# Fitting a minibinder to an ArsR family regulator

The target, an ArsR family transcriptional regulator from Oceanospirillales, offers a mostly helical site where nonpolar side chains lie among acidic and polar ones. A binder must cover the greasy surface without crowding it or leaving buried charges unpartnered.

Target sequence: MTPVELMKLLADETRLTSVIAMKSGPRCVCDLMEILQLSQPKVSRHLAILREAGLVETERRGQWVYYSLVPQLPAWVDQTINALAPVVIESVMESTPGITITPGESSACC

Starting binder, the first working design: MIDDFLEKIKEFLKDEDDDSEIGKKIRDKLIKVAREKIKGLSGKKRKEAEKELDEVEEIIEENPKANLKGAVALAQFIVFIPMLNQ

Co-folded model of the target and the binder:
């Protein structure tokens, strides 16, 4: 993966917010739908793009599928996400006051 | 190294269908983050990084509809500051 390829992946509001939301741990589709305010087909399409690019992986937990960042990403990739995370979280909360991206919180909707 | 990065950013930002409002907020906040990190450098390293950030900002301003693309480009720049000083 090149820096330009990562920038292209992250230069989409849906994909960027999803990646940052997963920084605090695995997320089910219901969590991401609520955070993103999007339908399941739209969220699933973007998650598939991230998974195919090797940034995100899935794990089945009972009846639910959880999405998480691939462990042991290249250091520069992880550093890029870390530089974005606090600023993205702050900006999303300012733009959508009813929605918060909180660390470690999991939804009961999945 | 920085010249190659600037060239790649110019090419990346040419696609101007990115008028994201959230992207603009992220971009503006990241400029401040980059300035603060550069203040932590000393002497010649700080002056070089300040010049490089000014060049990145000029490229972003030449593409005023590249809000979110500008934000992710700034994040990449911030990652590269330590590499430029090694």

All structures and outcomes here are computed, not measured. Each variant is built on and compared with the working design, the best so far, and swaps always refer to the binder.

## Variant 1

Q: What does p.Lys8Ile + p.Pro82Lys do?

A: Predicted binding is about unchanged. Lys8 in helix 1 rests on target Val4, whereas Ile8 only grazes Val4 and Met7. Lys82 in helix 4 merely brushes target Gln79. Neither swap is kept.

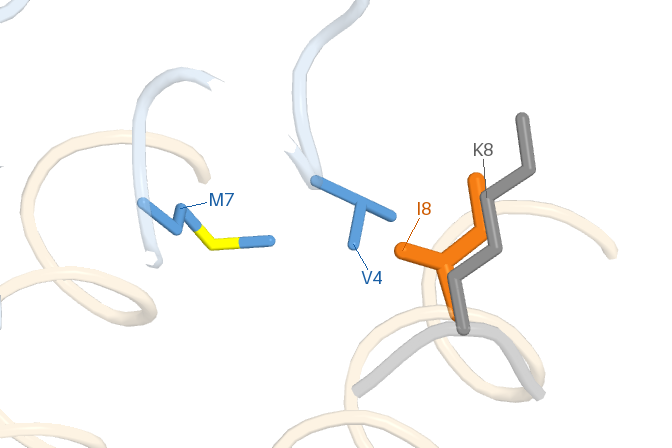
p.Lys8Ile near target Val4 and Met7, with the old side chain gray, the new one orange and target residues blue. Each close-up shows one of several predicted models, with close polar atoms joined by dashes; only those that persist from model to model count as bonds in the text.

## Variant 2

Q: How does p.Asp4Gly + p.Pro82Lys compare?

A: It should bind about as well, and the working design stays. Neither position holds a steady target contact before or after.

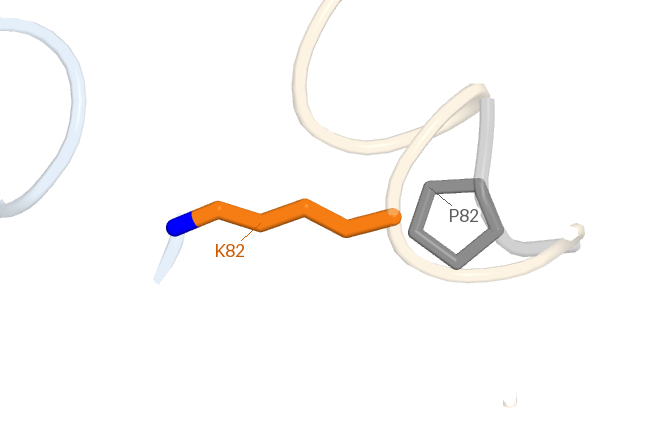
p.Pro82Lys, with no target residue close enough to draw.

## Variant 3

Q: What follows from p.Phe12Leu + p.Ile22Leu + p.Ala75Leu + p.Ile78Val?

A: A much weaker binder is expected, and no reliable complex emerges. Originally, Phe12 covers target Met7 and Lys8, Ile22 meets Ser95, and Ala75 sits against Leu84. Shrinking Phe12 or enlarging Ala75 could spoil the fit, but the swaps cannot be separated.

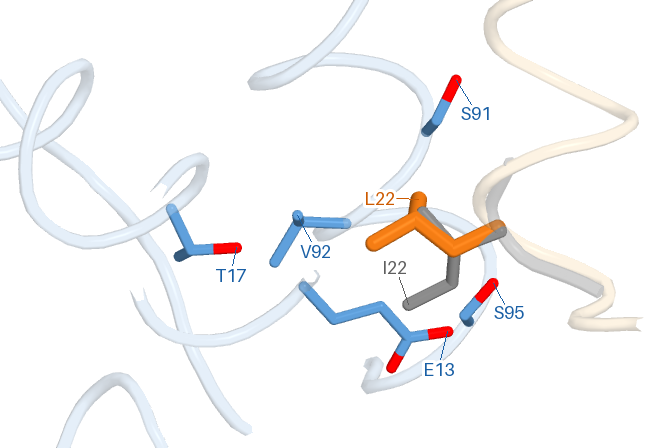
p.Ile22Leu laid onto the earlier pose, near target Glu13, Ser91, Val92 and Ser95.

## Variant 4

Q: What about p.Glu21Arg + p.Ile26His + p.Lys29His + p.Ala75Phe?

A: This too is expected to be far weaker, with no trustworthy pose. In helix 2, Ile26 normally covers target Val87 and Val88, while Lys29 forms salt bridges with Glu90 and Glu94. Polar, mostly uncharged histidine probably suits neither job, and Phe75 may crowd target Leu84.

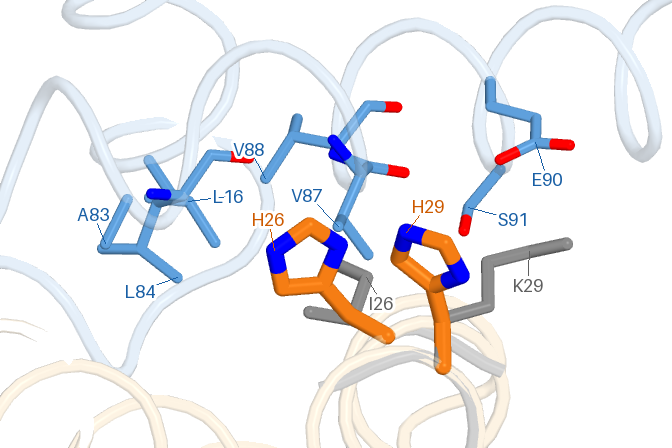
p.Ile26His + p.Lys29His laid onto the earlier pose, near target Val87, Val88 and Glu90.

## Variant 5

Q: How does p.Val56Ile + p.Gln76Val + p.Val79Gly + p.Met83Ile fare?

A: It is expected to be a stronger binder and becomes the working design. Val76 gives up glutamine's hydrogen bond to target Thr80 but lies against Met7 and Trp76. Gly79 largely relinquishes valine's contacts, while Ile83 newly reaches target Trp76 and Ile78 settles on Ala83. Position 56 makes no steady contact. Together, the swaps may seat helix 4 better around the tryptophan.

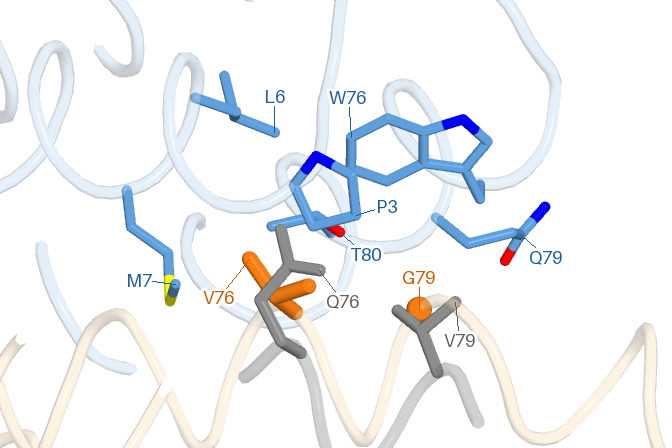
p.Gln76Val + p.Val79Gly near target Met7, Trp76, Gln79 and Thr80.

## Variant 6

Q: What comes of p.Lys25Glu + p.Ala75Glu + p.Ile78Gly + p.Phe80Met?

A: Expected binding falls sharply, and the pose is unresolved. Glu75 would put a charge against target Leu84, and Glu25 replaces a hydrogen-bond donor to Ser95 with an acid near Glu94. Ile78's packing on target Ala83 and Phe80's on Pro3 and Trp76 are also at risk.

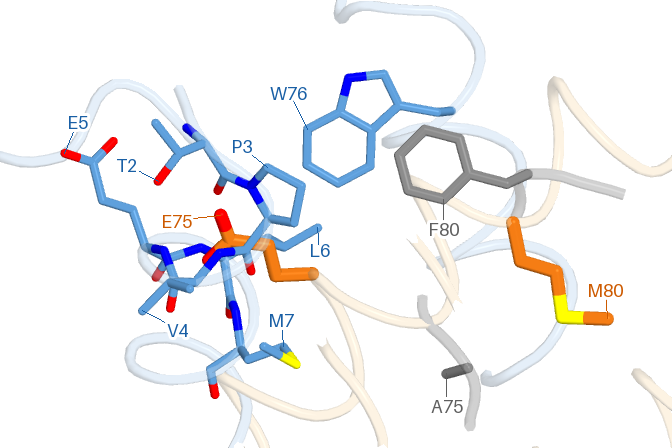
p.Ala75Glu + p.Phe80Met laid onto the earlier pose, near target Pro3, Met7 and Trp76.

## Variant 7

Q: What is the effect of p.Met1Gln + p.Lys8Ile?

A: A stronger binder is expected, so both swaps carry forward. Ile8 rests on target Val4, as lysine did, and position 1 stays off the interface. The contacts do not explain the gain, and Ile8 brought none in variant 1.

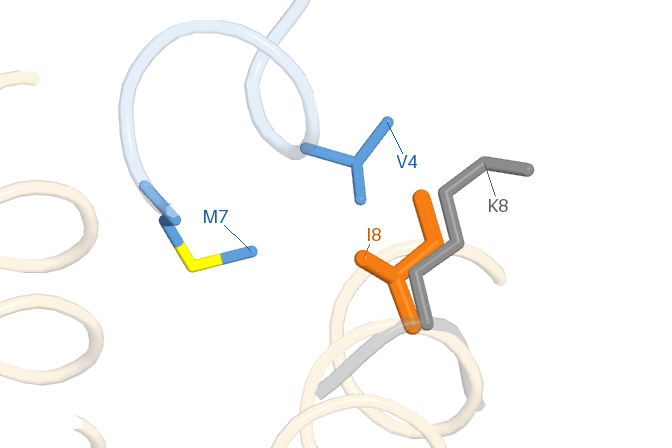
p.Lys8Ile near target Val4 and Met7.

## Variant 8

Q: Where does p.Phe12Val + p.Ile26Leu + p.Leu68Val + p.Ile83Ser lead?

A: To a much weaker binder, by prediction. Val12 loses the ring's hold on target Met7 and Lys8. Leu68 in helix 4 spans target Ala11, Asp12 and Glu13, but Val68 retains only Ala11. Ser83 leaves target Trp76. Leu26 adds target Leu84, apparently too little to offset three shortened side chains.

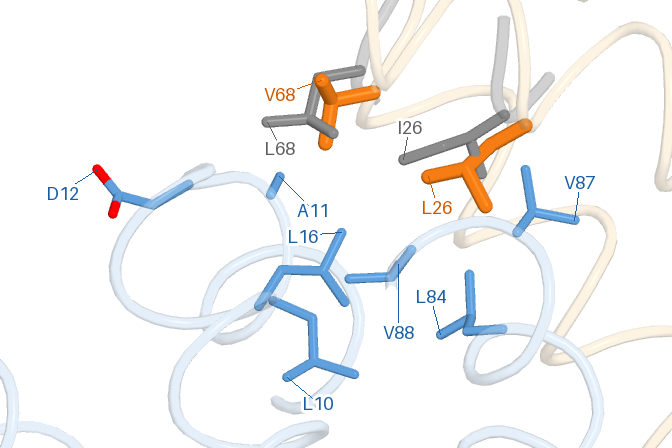
p.Ile26Leu + p.Leu68Val near target Ala11, Asp12, Leu84, Val87 and Val88.

## Variant 9

Q: How does p.Leu68Ala + p.Ala73Gly + p.Phe80Val + p.Pro82Ile perform?

A: It is expected to be far weaker. Ala68 and Ile82 lose steady contact, and Val80 leaves target Trp76. The binder shifts, pulling Phe12 and Val72 off target Met7. Lost nonpolar bulk is a plausible cause, and Gly73 may loosen helix 4.

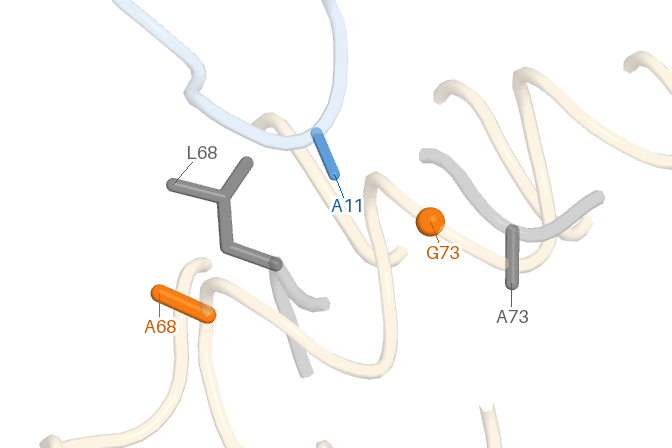
p.Leu68Ala + p.Ala73Gly near target Ala11, with the old binder laid onto the new pose.

## Variant 10

Q: What happens with p.Phe12Gly + p.Leu30Phe + p.Ala73Gly + p.Gly79Ser?

A: Again, a much weaker binder is expected. Phe30 presses on target Ala83 and Leu84, which leucine only skims, and Ser79 meets Trp76 and Gln79. However, Gly12 scarcely reaches target Met7, and Val72, Val76 and Ile78 each lose a contact. Removing the Phe12 ring and adding two flexible glycines may outweigh the additions.

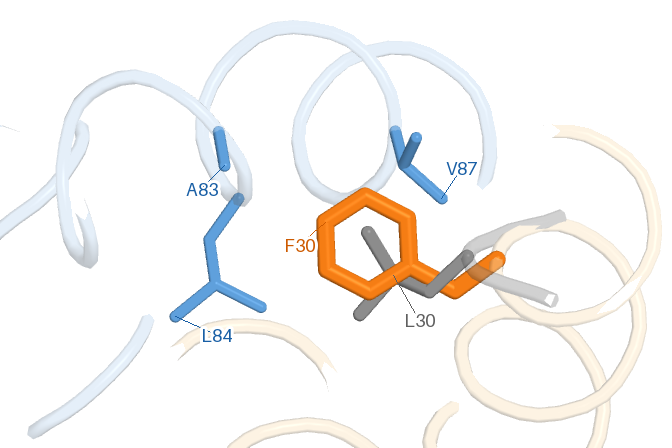
p.Leu30Phe near target Ala83, Leu84 and Val87.

## Variant 11

Q: What does p.Leu68Ile + p.Ala75Thr change?

A: The variant is expected to be a far weaker binder. Ile68 keeps target Ala11 but loses Asp12 and Glu13. Thr75 adds target Thr80 alongside Leu84, while Val76 slips off Trp76. Both new side chains branch near the backbone, which may disturb how helix 4 sits.

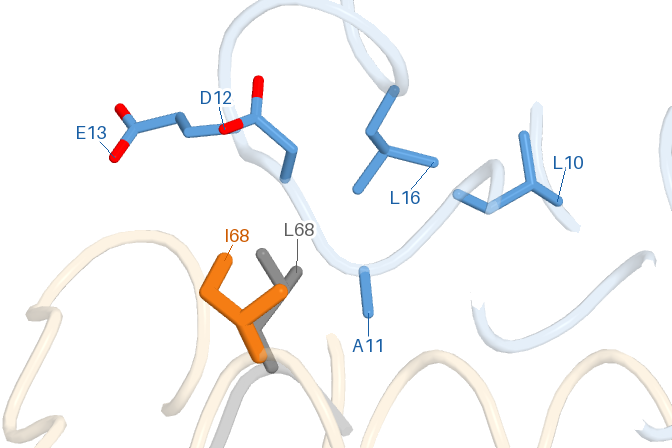
p.Leu68Ile near target Ala11, Asp12, Glu13 and Leu16.

## Variant 12

Q: And p.Ile8Phe + p.Leu30Met + p.Leu68Asp + p.Ala73Leu?

A: Predicted binding is much weaker, with no dependable arrangement. Asp68 would face target Asp12 and Glu13, making repulsion a reasonable suspect. Extra bulk beside target Val4 and Met7, from Phe8 and Leu73, could contribute.

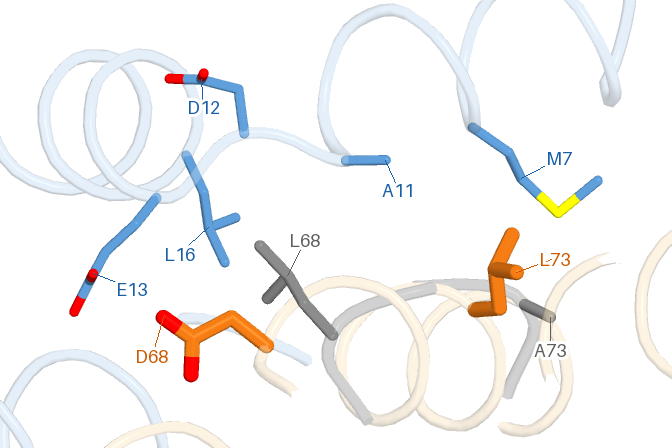
p.Leu68Asp + p.Ala73Leu near target Met7, Ala11, Asp12 and Glu13.

## Variant 13

Q: What results from p.Gln1Leu + p.Lys25Arg + p.Leu30Phe + p.Ile83Val?

A: A weaker binder is expected. Arg25 trades a hydrogen bond to target Ser95 for a salt bridge with Glu94. Phe30 meets target Ala83 and Leu84, and Val83 keeps Trp76. Meanwhile, Ile26 loses target Val88 and Lys29 its bridge to Glu90, so the larger ring may be displacing helix 2.

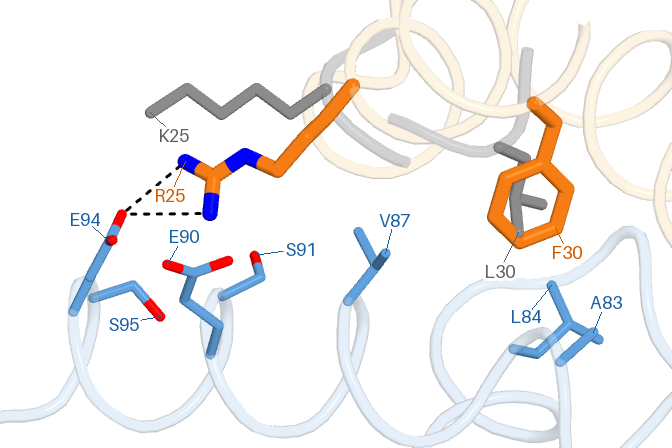
p.Lys25Arg + p.Leu30Phe near target Ala83, Leu84, Glu94 and Ser95.

## Variant 14

Q: How does p.Ser20Ala + p.Leu68Met turn out?

A: Expected binding holds level, and the working design stays. Ala20, in a loop, loses serine's hydrogen bond to target Glu13. Met68 keeps target Ala11 and Asp12 and exchanges Glu13 for Leu16, suggesting that a long, flexible nonpolar chain can stand in for leucine.

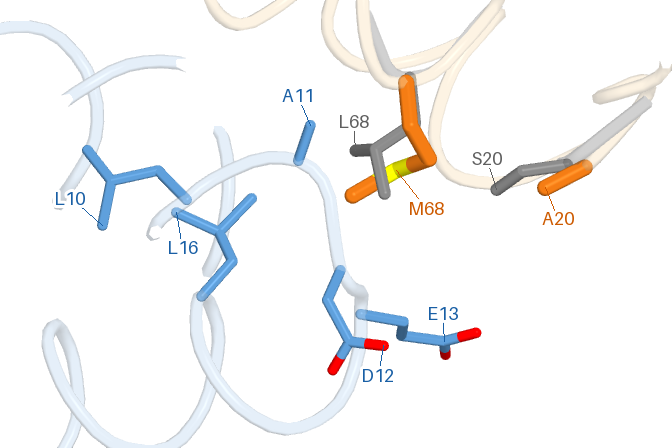
p.Ser20Ala + p.Leu68Met near target Ala11, Asp12, Glu13 and Leu16.

## Variant 15

Q: What does p.Ile22Leu + p.Lys25Arg + p.Lys37Glu + p.Pro82Lys bring?

A: This is expected to be a stronger binder, and it becomes the working design. Leu22 nestles among target Glu13, Ser91 and Val92, where isoleucine met only Ser95. Arg25 keeps the Ser95 hydrogen bond and adds a bridge to target Glu94. Lys82 extends from target Gln79 to Ala83, while position 37 stays clear. Better anchoring of helix 2 is plausible, but no swap earns sole credit: Leu22, Arg25 and Lys82 each appeared earlier in variants that brought no gain.

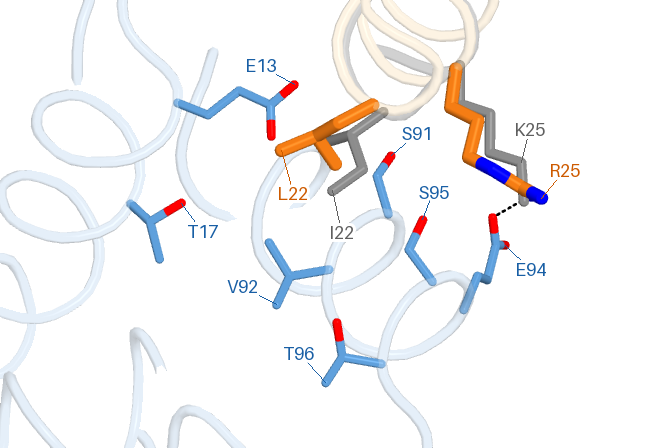
p.Ile22Leu + p.Lys25Arg near target Glu13, Ser91, Val92, Glu94 and Ser95.

## Variant 16

Q: What is the outcome of p.Ala75Val + p.Val76Leu?

A: A much weaker binder is expected. Val75 adds target Thr80 and Ala83, and Leu76 adds Pro3 and Thr80. Yet Phe80 loses target Trp76, and Ile83 loses Ala75 and Gln79. The added bulk may prop the end of helix 4 away, so new local contacts need not mean a better fit.

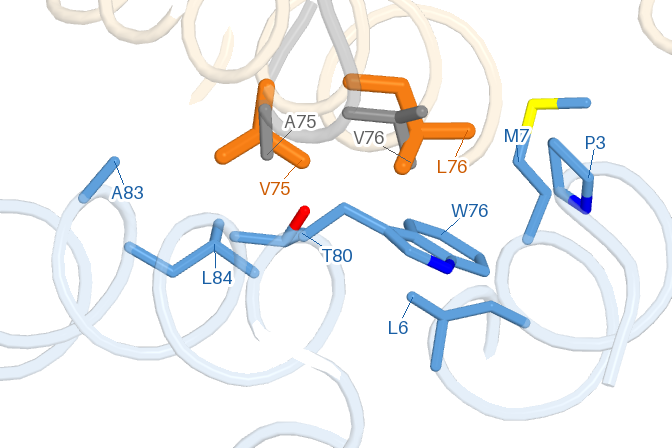
p.Ala75Val + p.Val76Leu near target Pro3, Met7, Trp76, Thr80 and Leu84.

## Variant 17

Q: How does p.Leu22Gln + p.Lys29Gln + p.Ala73Met + p.Gln86His do?

A: It is expected to be a weaker binder. Gln22 hydrogen-bonds to target Ser91 but abandons Glu13 and Val92. Gln29 replaces the salt bridges with a hydrogen bond to target Glu90. Met73 gains packing on target Met7, and His86 makes no steady contact. Neutral amides seem poor substitutes for nonpolar packing and charge pairing.

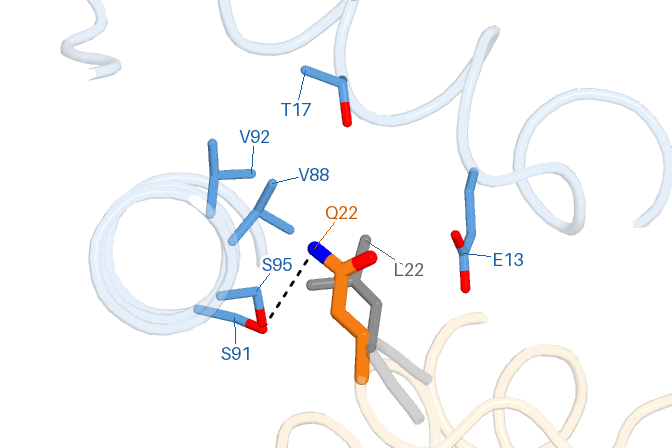
p.Leu22Gln near target Glu13, Ser91 and Val92.

## What this target wants

The best design is variant 15, which includes the swaps from variants 5 and 7 and is expected to be a far stronger binder than the start.

Final sequence: QIDDFLEIIKEFLKDEDDDSELGKRIRDKLIKVAREEIKGLSGKKRKEAEKELDEIEEIIEENPKANLKGAVALAVFIGFIKILNQ

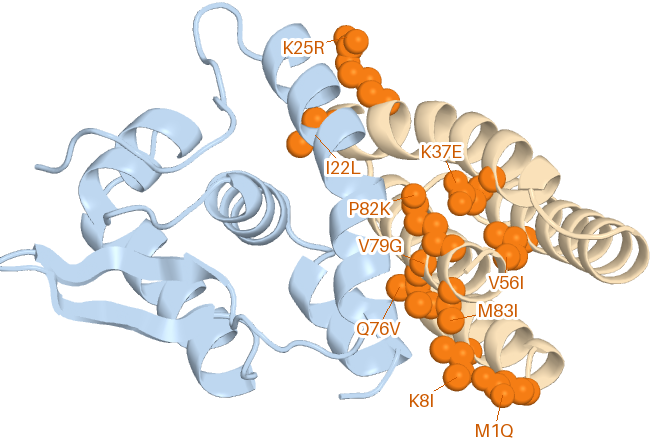
The final complex, with the target pale blue, the binder pale orange and side chains that differ from the start as orange spheres.

The predictions favor broad nonpolar coverage: binder Phe12 and Val72 on target Met7, Leu22 beside Val92, and Ile26 over Val87 and Val88. Binder Val76, Phe80 and Ile83 surround target Trp76, with glycine at nearby binder position 79. Position 68 suits leucine or methionine, long enough to reach past target Ala11. Positive charge belongs at binder positions 25 and 29, facing target Glu90 and Glu94.

Because swaps always came in groups, the warnings are inferences. The predictions favor keeping binder Ala75 small and disfavor shrinking Phe12, putting phenylalanine at 30, removing the positive charge at 29, or placing a short, acidic or beta-branched side chain at 68.